The starting design was a 63-residue minibinder modelled against a DUF2203 family protein from Planctomycetota. All structures and binding outcomes described here were computational predictions, and none came from an assay.

Target sequence: MKKQRKEPEAEAVVTLKMWTYDGVRKAVPYFRSLVQSLREGWLEMRQSQEQLKRLESRHGRADRDSLIAVEEAKRELTRAEAKLEEIIQEMLGLSAYCVDPRAGLTVVPFLRGKDLAWFVFDLFDENGIVGWRLYSDPIETRRPLAELEQAEPVTPAGA

Starting binder sequence: QKETWEFFYEGVLITVTLEILNEDEARIIIIAEESDFKIPKKGLIKLYFFYYYVFNSPKKIKK

Modelled complex:
């Protein structure tokens, strides 16, 4: 008798909520605020990490003030991590995925016909949404938004 | 419609299935071949994992 089939290894299930072009354009101010909060939270977390690392690497005797400082830095790091996680959970609830909090690049999904696609948001671009790509495009692809708009064809001379 | 692709992450084969549920929703199912592997659950590493690996490059489309 053959052994039972292999147990499932691990599973995660994520539901992506699709955006529309009009919807994402109207949401730009909200995305800007949220991504700015993410970037600020990430910087605070890193500063707290560096402070804790500095305090833990000091040479010298462990006295009461030194132990208190380390514990305060640990609490601050924990607070910063919790704040960052709340922001990440809000982004995940919007199906938004930040690629680099330093650069403020974020993607949100939409359907282009039957294909999954991504709008690309850039915190530092005045318009926010800088382009789009198919999920099968190279990750750095930025297709023009004009391809998504209903522009009338320009009639060539003599056509 | 279902599409499936695979990638290696930290030496573990990860299989992703994309299922378009309707005009508003898609489902992503992620299975790691090893039972003790932990898919990133929190922090920026989770966003990184999804963006750079899960959503980046379908190696093979399966139905």
């Amino acid at each position: 008798m053959k052994k039972q089939r292999k147990e499932p290894e691990a599973e995660a299930v994520v539901t992506l909520k699709m955006w529309t072009y009009d919807g994402v354009r109207k949401a730009v101010p909200y995305f800007r605020s949220l991504v700015q909060s993410l970037r600020e939270g990430w910087l605070e977390m890193r500063q707290s990490q560096e402070q804790l690392k500095r305090l833990e690497s000091r040479h010298g005797r462990a006295d009461r003030d030194s132990l208190i400082a380390v514990e305060e830095a640990k609490r601050e790091l924990t607070r910063a991590e919790a704040k960052l996680e709340e922001i990440i959970q809000e982004m995940l609830g919007l199906s938004a995925y930040c690629v680099d909090p330093r650069a403020g690049l974020t993607v949100v999904p939409f359907l282009r016909g039957k294909d999954l696609a991504w709008f690309v948001f850039d915190l530092f671009d005045e318009n926010g949404i800088v382009g789009w790509r198919l999920y099968s495009d190279p990750i750095e692809t930025r297709r023009p938004l004009a391809e998504l708009e209903q522009a009338e064809p320009v009639t060539p001379a003599g056509a | 419609q279902k599409e499936t692709w695979e990638f290696f992450y930290e030496g573990v084969l990860i299989t992703v299935t994309l299922e378009i549920l309707n005009e508003d929703e898609a489902r992503i199912i992620i299975i790691a071949e090893e039972s003790d592997f932990k898919i990133p659950k929190k922090g920026l590493i989770k966003l990184y994992f999804f963006y750079y690996y899960v959503f980046n490059s379908p190696k093979k489309i399966k139905k």

The binder's third strand paired through backbone hydrogen bonds with the target segment from Ala12 to Met18. Its helix lay across a largely hydrophobic target surface that included Ile88, Leu92, Tyr97, Val99, Trp118 and Ile139, while binder Trp5 rested against target Tyr135. Each candidate was made from, and compared with, the best design so far, termed the template.

According to the prediction, candidate 1, p.Ile28Ala+p.Ile31Thr+p.Asn56Tyr, was better at holding the target. In the binder helix, Asn56 had touched only target Ile139. Tyr56 also reached Val99, Val107 and Arg133, and formed hydrogen bonds with the Ile139 backbone and, through its own backbone, with Arg133. A large ring with a polar tip plausibly suited this mixed surface. In the third strand, Ala28 kept the backbone pairing with target Val14 but gave up contact with Leu16, and Thr31 settled against target Ala10. The pose also shifted, so no single mutation could be credited. All three were carried forward in the new template.

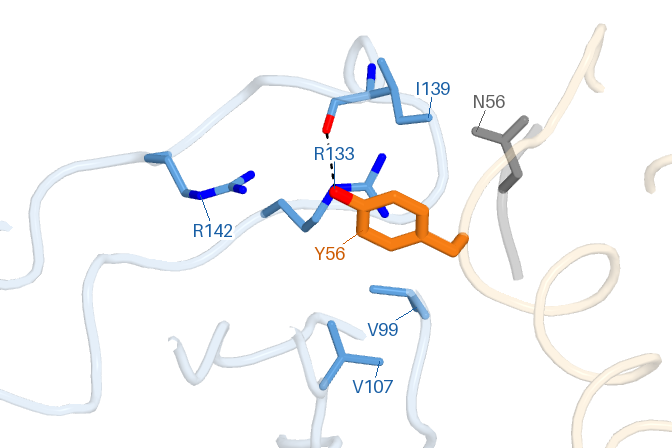
Close-up of p.Asn56Tyr with target Val99, Val107, Arg133, Ile139 and Arg142, showing the old side chain in gray, the new one in orange and target residues in blue. In every panel, a dashed line is a polar contact in that particular model; some don't hold up in repeat predictions, and the text doesn't count them.

In comparison to the template, candidate 2, carrying p.Tyr48Trp, showed a predicted loss of affinity. In the template's helix, Tyr48 lay among target Ile88, Met91, Leu92, Tyr97 and Cys98 and hydrogen-bonded to the backbones of Ala96 and Cys98. Tryptophan kept the nonpolar contacts and added target Leu38, but lost the bond to Cys98. This suggested that a well-placed hydroxyl mattered more here than a larger ring.

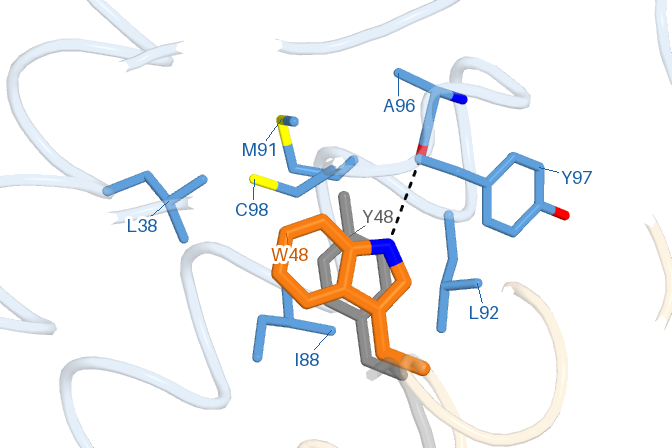
Close-up of p.Tyr48Trp with target Leu38, Ile88, Met91, Leu92, Ala96, Tyr97 and Cys98.

Candidate 3 was altered by p.Glu6His, and its modelled grip stayed about as it was. Neither side chain at this first-strand position made lasting contact with the target, consistent with a site outside the interface. The template was retained.

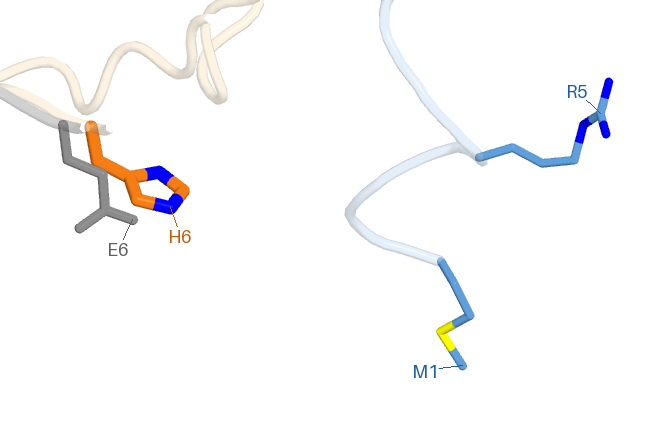
Close-up of p.Glu6His with target Met1 and Arg5.

For candidate 4, p.Ile29Thr+p.Tyr48Phe+p.Pro58Met, predicted binding fell far below that of the template. No reliable binding arrangement emerged, so the new contacts were unknown. In the template, binder Ile29 had touched target Ala10, and Pro58, in the loop after the helix, had leaned on target Tyr135. Phenylalanine lacked the hydroxyl with which Tyr48 could bond to the target backbone, a possible cause that could not be separated from the other mutations.

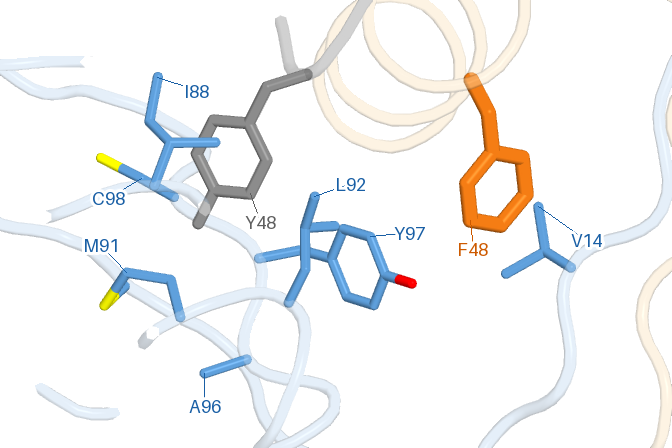
Close-up of p.Tyr48Phe, with the variant laid onto the template's pose, beside target Ile88, Leu92, Ala96, Tyr97 and Cys98.

The mutations of candidate 5, p.Phe55Tyr+p.Pro58Gly+p.Ile61Leu, were predicted to make the binder much worse at holding the target. In the helix, Tyr55 kept the contacts of Phe55 with target Val14, Leu16, Tyr97 and Trp118, but brought a hydroxyl into a hydrophobic site, where burial may have been costly. Gly58 lost the proline's contact with target Tyr135 and probably made the loop more flexible, while Leu61 lost a marginal contact with the same residue. Their separate effects were unresolved.

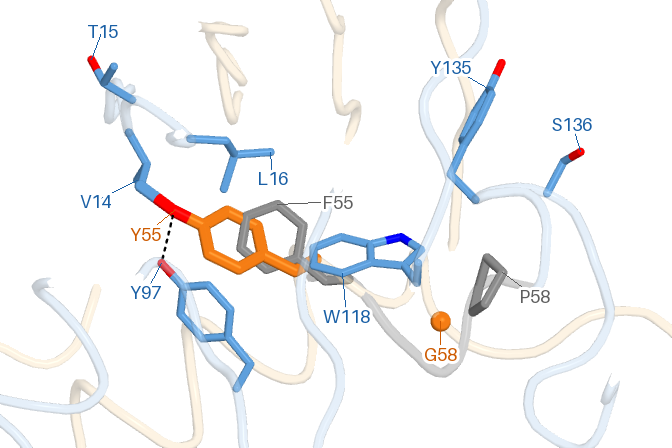
Close-up of p.Phe55Tyr and p.Pro58Gly with target Val14, Leu16, Tyr97, Trp118 and Tyr135.

Candidate 6, carrying p.Glu6Leu+p.Ala28Met+p.Ile45Gln, showed essentially no change in computed affinity. Binder Leu6 stayed clear of the target, and Met28 kept the strand pairing while reaching target Leu16 and Tyr135. In the helix, Gln45 gave up the contacts of Ile45 with target Met45, Glu81, Leu84, Glu85 and Ile88, and the pose shifted. Gains and losses may have cancelled, or neither may have mattered much. The mutations were not kept.

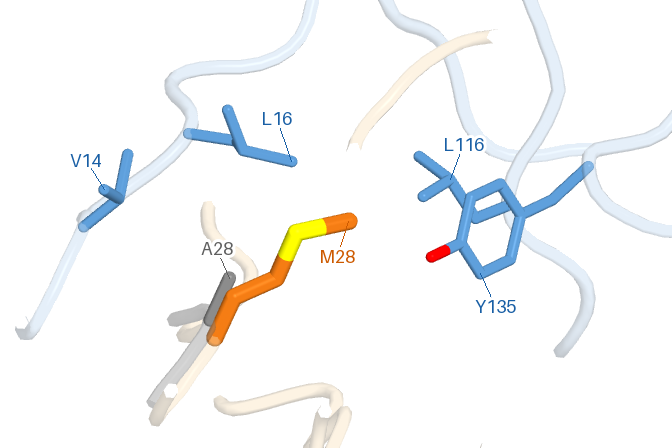
Close-up of p.Ala28Met with target Val14, Leu16, Leu116 and Tyr135.

Candidate 7 was altered by p.Leu13Pro+p.Asp24Ser+p.Tyr51Asp, and its predicted grip loosened greatly. Binder Tyr51 had lain against target Val14, Leu92 and Tyr97, a nonpolar patch ill suited to a short, charged side chain, and Asp51 made no stable contact. As the pose shifted, the backbone pairing of binder loop residue 24 moved from target Met18 to Leu16. Binder Pro13 was away from the target, but could have disturbed the second strand by removing a backbone hydrogen-bond donor. Any of these might have contributed.

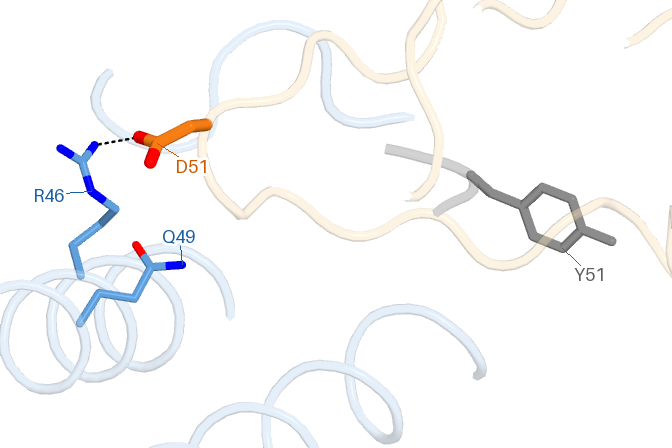
Close-up of p.Tyr51Asp, with the old binder laid onto the new pose, beside target Arg46 and Gln49.

Binding was next computed for candidate 8, p.Trp5Ile+p.Tyr48Phe+p.Tyr56Met, and the result was a large loss relative to the template. Binder Ile5 still touched target Tyr135. Phe48 occupied the tyrosine's site but formed no hydrogen bonds to target Ala96 or Cys98. Met56 touched target Val107, Trp118 and Ile139, but lost Val99 and the bonds to Arg133 and Ile139. Hydrophobic contact alone appeared insufficient at these helix positions, although neither mutation was tested singly.

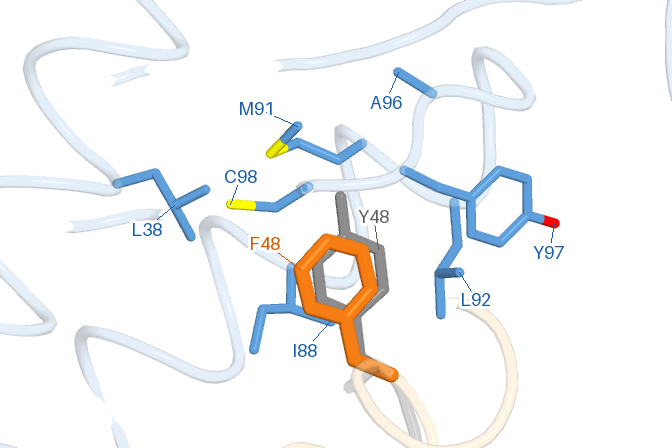
Close-up of p.Tyr48Phe with target Leu38, Ile88, Met91, Leu92, Ala96, Tyr97 and Cys98.

According to the prediction, p.Lys41Arg made candidate 9 worse at holding the target. Lys41, in the loop before the binder helix, had hydrogen-bonded to the backbone of target Glu11, whereas arginine found no lasting partner. The charge was unchanged, so the broader guanidinium group may have fitted less well beside the target strand.

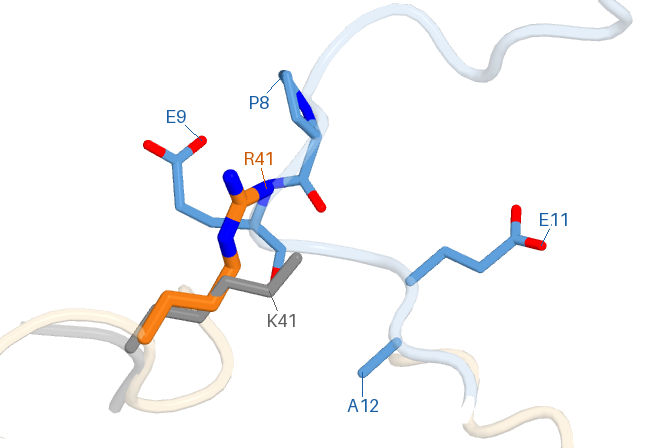
Close-up of p.Lys41Arg with target Pro8, Glu9, Glu11 and Ala12.

In comparison to the template, candidate 10, carrying p.Leu13Val, showed no appreciable change in predicted affinity, and it was not adopted. Binder residue 13 remained outside the interface, and valine is generally well accommodated in strands. The backbone bond between binder Ile30 and target Glu11 disappeared here, as it had in several poorer candidates, which argued against blaming their results on that bond.

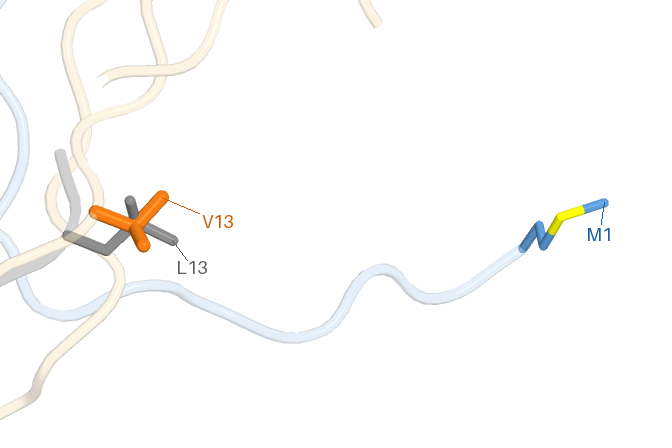
Close-up of p.Leu13Val with target Met1.

Candidate 11 was altered by p.Phe8Gln+p.Ala28Asn+p.Pro58Val, and its modelled grip was severely weakened. The complex could not be placed with confidence, leaving no new contacts to interpret. Binder Phe8 had not engaged the target, but may have supported the fold. Asparagine, a poor strand former, replaced the alanine that paired with target Val14, and the proline beside target Tyr135 was again removed. The cause remained open.

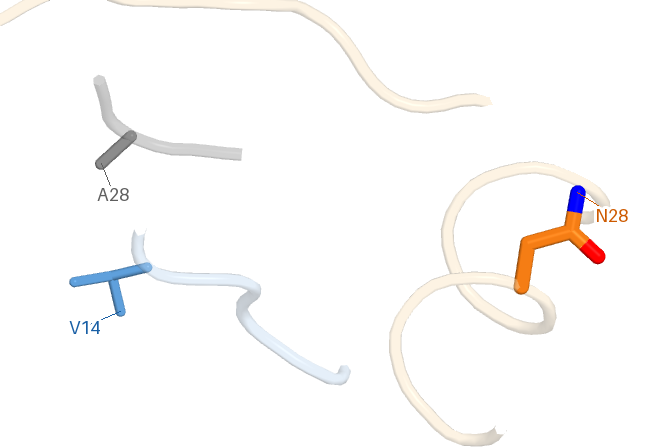
Close-up of p.Ala28Asn, with the variant laid onto the template's pose, beside target Val14.

For candidate 12, p.Ile45Tyr, the computed result was a loss of binding relative to the template. Tyrosine kept none of the isoleucine's contacts with the target helices. The pose shifted, separating binder Leu44 from target Glu85 and Gln89, and binder Tyr48 from target Ile88. Because Gln45 had also lost the isoleucine's contacts without a net penalty, albeit alongside other mutations, displacement of the helix by the bulky ring seemed the likelier explanation.

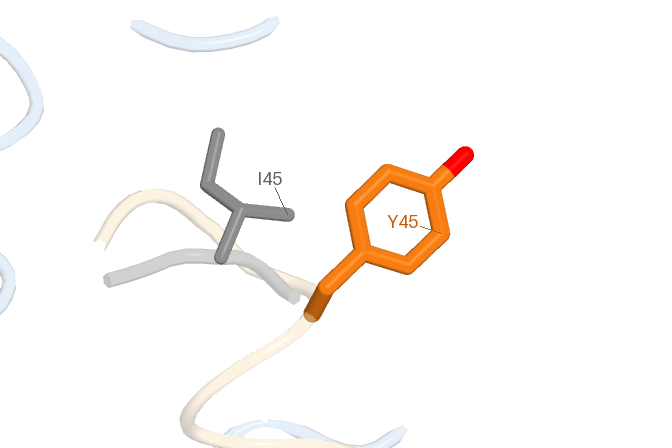
Close-up of p.Ile45Tyr, with the old binder laid onto the new pose and no target residue near enough to be drawn.

The mutations of candidate 13, p.Ala26Glu+p.Tyr56Ile+p.Lys62Glu, were predicted to leave the binder far less able to hold the target. Binder Glu26 preserved the strand pairing with target Leu16 and added contact with Met18, while residue 62 stayed out of contact. Ile56 retained target Val107, Ile139 and the backbone bond to Arg133, but lost Val99 and the hydrogen bond to Ile139. As with methionine, the missing reach and hydroxyl of tyrosine were plausible causes, though the added negative charges could not be excluded.

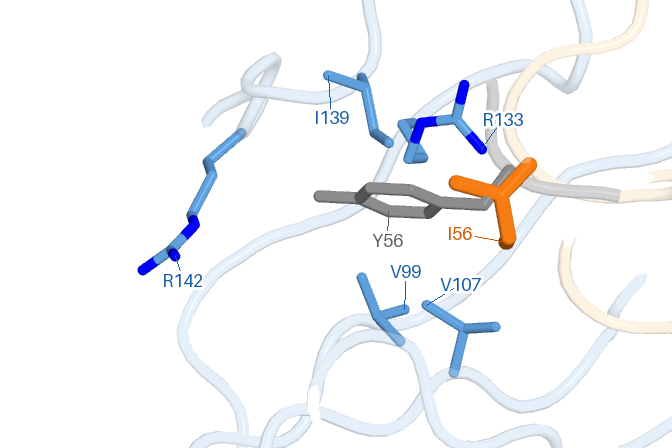
Close-up of p.Tyr56Ile with target Val99, Val107, Arg133, Ile139 and Arg142.

Candidate 14, carrying p.Glu23Phe+p.Arg27Gln+p.Phe55Tyr, showed a large loss of predicted affinity. Binder Phe23 lost the glutamate's faint loop contacts with target Met18 and Leu111, and Gln27, like arginine, lay against target Val13. Tyr55 stayed among target Leu16, Tyr97 and Trp118 but no longer touched Val14. A new salt bridge between binder Glu25 and target Lys17 did not make up the deficit. This second setback involving Tyr55 strengthened, without proving, the inference that its site disfavored a hydroxyl.

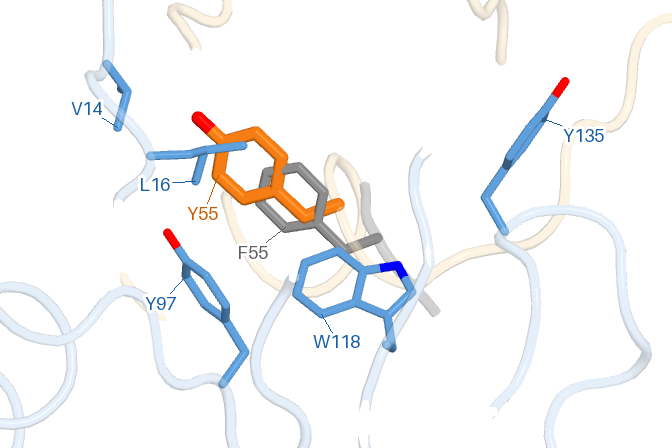
Close-up of p.Phe55Tyr with target Val14, Leu16, Tyr97, Trp118 and Tyr135.

Candidate 15 was altered by p.Tyr52Ser, and its predicted grip was thereby tightened. In the binder helix, Tyr52 had only rested against target Val99. Serine kept that contact and added a hydrogen bond to the backbone of target Cys98. Binder Val54 also gained a backbone hydrogen bond to target Tyr135. The short side chain probably placed its hydroxyl where the long ring could not, and may have let the helix seat better. This candidate became the template.

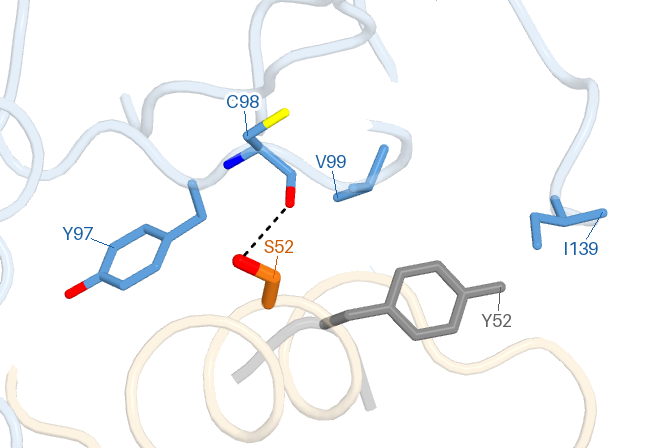
Close-up of p.Tyr52Ser with target Tyr97, Cys98, Val99 and Ile139.

Binding was computed for candidate 16, p.Glu34Ile, and the result was a loss relative to the new template. Glu34, in a binder loop, had made no persistent target contact, and isoleucine only grazed target Pro8 and Ala10. The contacts did not explain the loss.

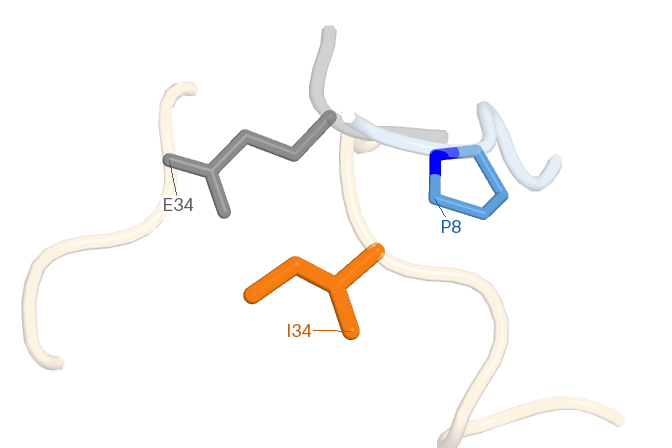
Close-up of p.Glu34Ile, with the old binder laid onto the new pose, beside target Pro8.

According to the prediction, p.Arg27Leu made candidate 17 no better or worse at holding the target. This third-strand side chain exchanged contact with target Val13 for contact with Thr15, suggesting that its positive charge was dispensable. The template was retained.

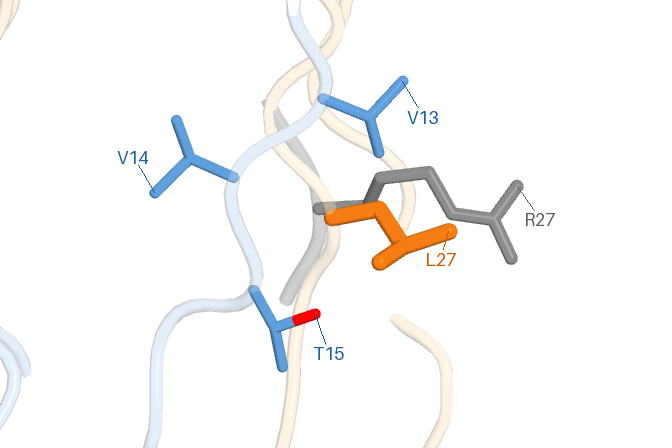
Close-up of p.Arg27Leu with target Val13, Val14 and Thr15.

The best design overall was candidate 15, which differed from the start by p.Ile28Ala+p.Ile31Thr+p.Tyr52Ser+p.Asn56Tyr. It was predicted to bind far better than the starting design, and its interface was modelled with confidence.

Final binder sequence: QKETWEFFYEGVLITVTLEILNEDEARAIITAEESDFKIPKKGLIKLYFFYSYVFYSPKKIKK

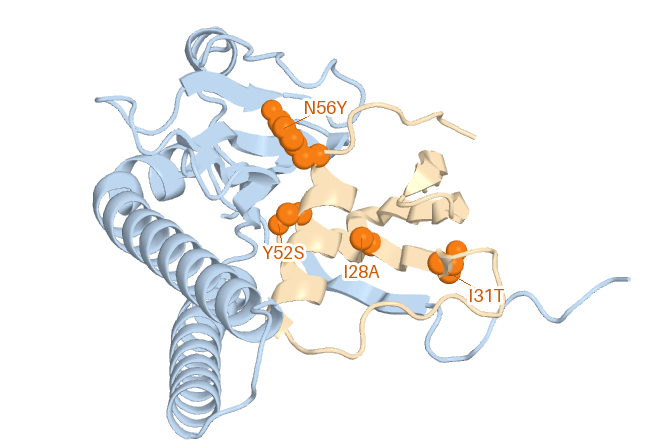
The whole final complex, with the target in pale blue, the binder in pale orange and the side chains that differ from the start as orange spheres.

Taken together, the predictions favored a binder that paired a strand with target residues Ala10 to Met18 and covered the adjacent hydrophobic surface with a helix. The pairing relied on the backbone and accepted alanine or methionine at binder position 28 and arginine or leucine at 27. In the helix, single mutations supported tyrosine at 48, bonding to the target backbone at Ala96 and Cys98, a small hydroxyl-bearing residue at 52 beside Cys98, and isoleucine over tyrosine at 45. Lysine was preferred to arginine at loop position 41. Evidence from combined mutations was less certain, but favored tyrosine at 56 near target Val99 and Ile139, phenylalanine at 55 against Leu16, Tyr97 and Trp118, an aromatic residue at 51, and proline at 58. The changes to avoid, on the same predictions, were removing the hydroxyls at binder positions 48 and 56, adding a hydroxyl at 55 or a negative charge at 51, enlarging the ring at 48, and placing isoleucine at loop position 34.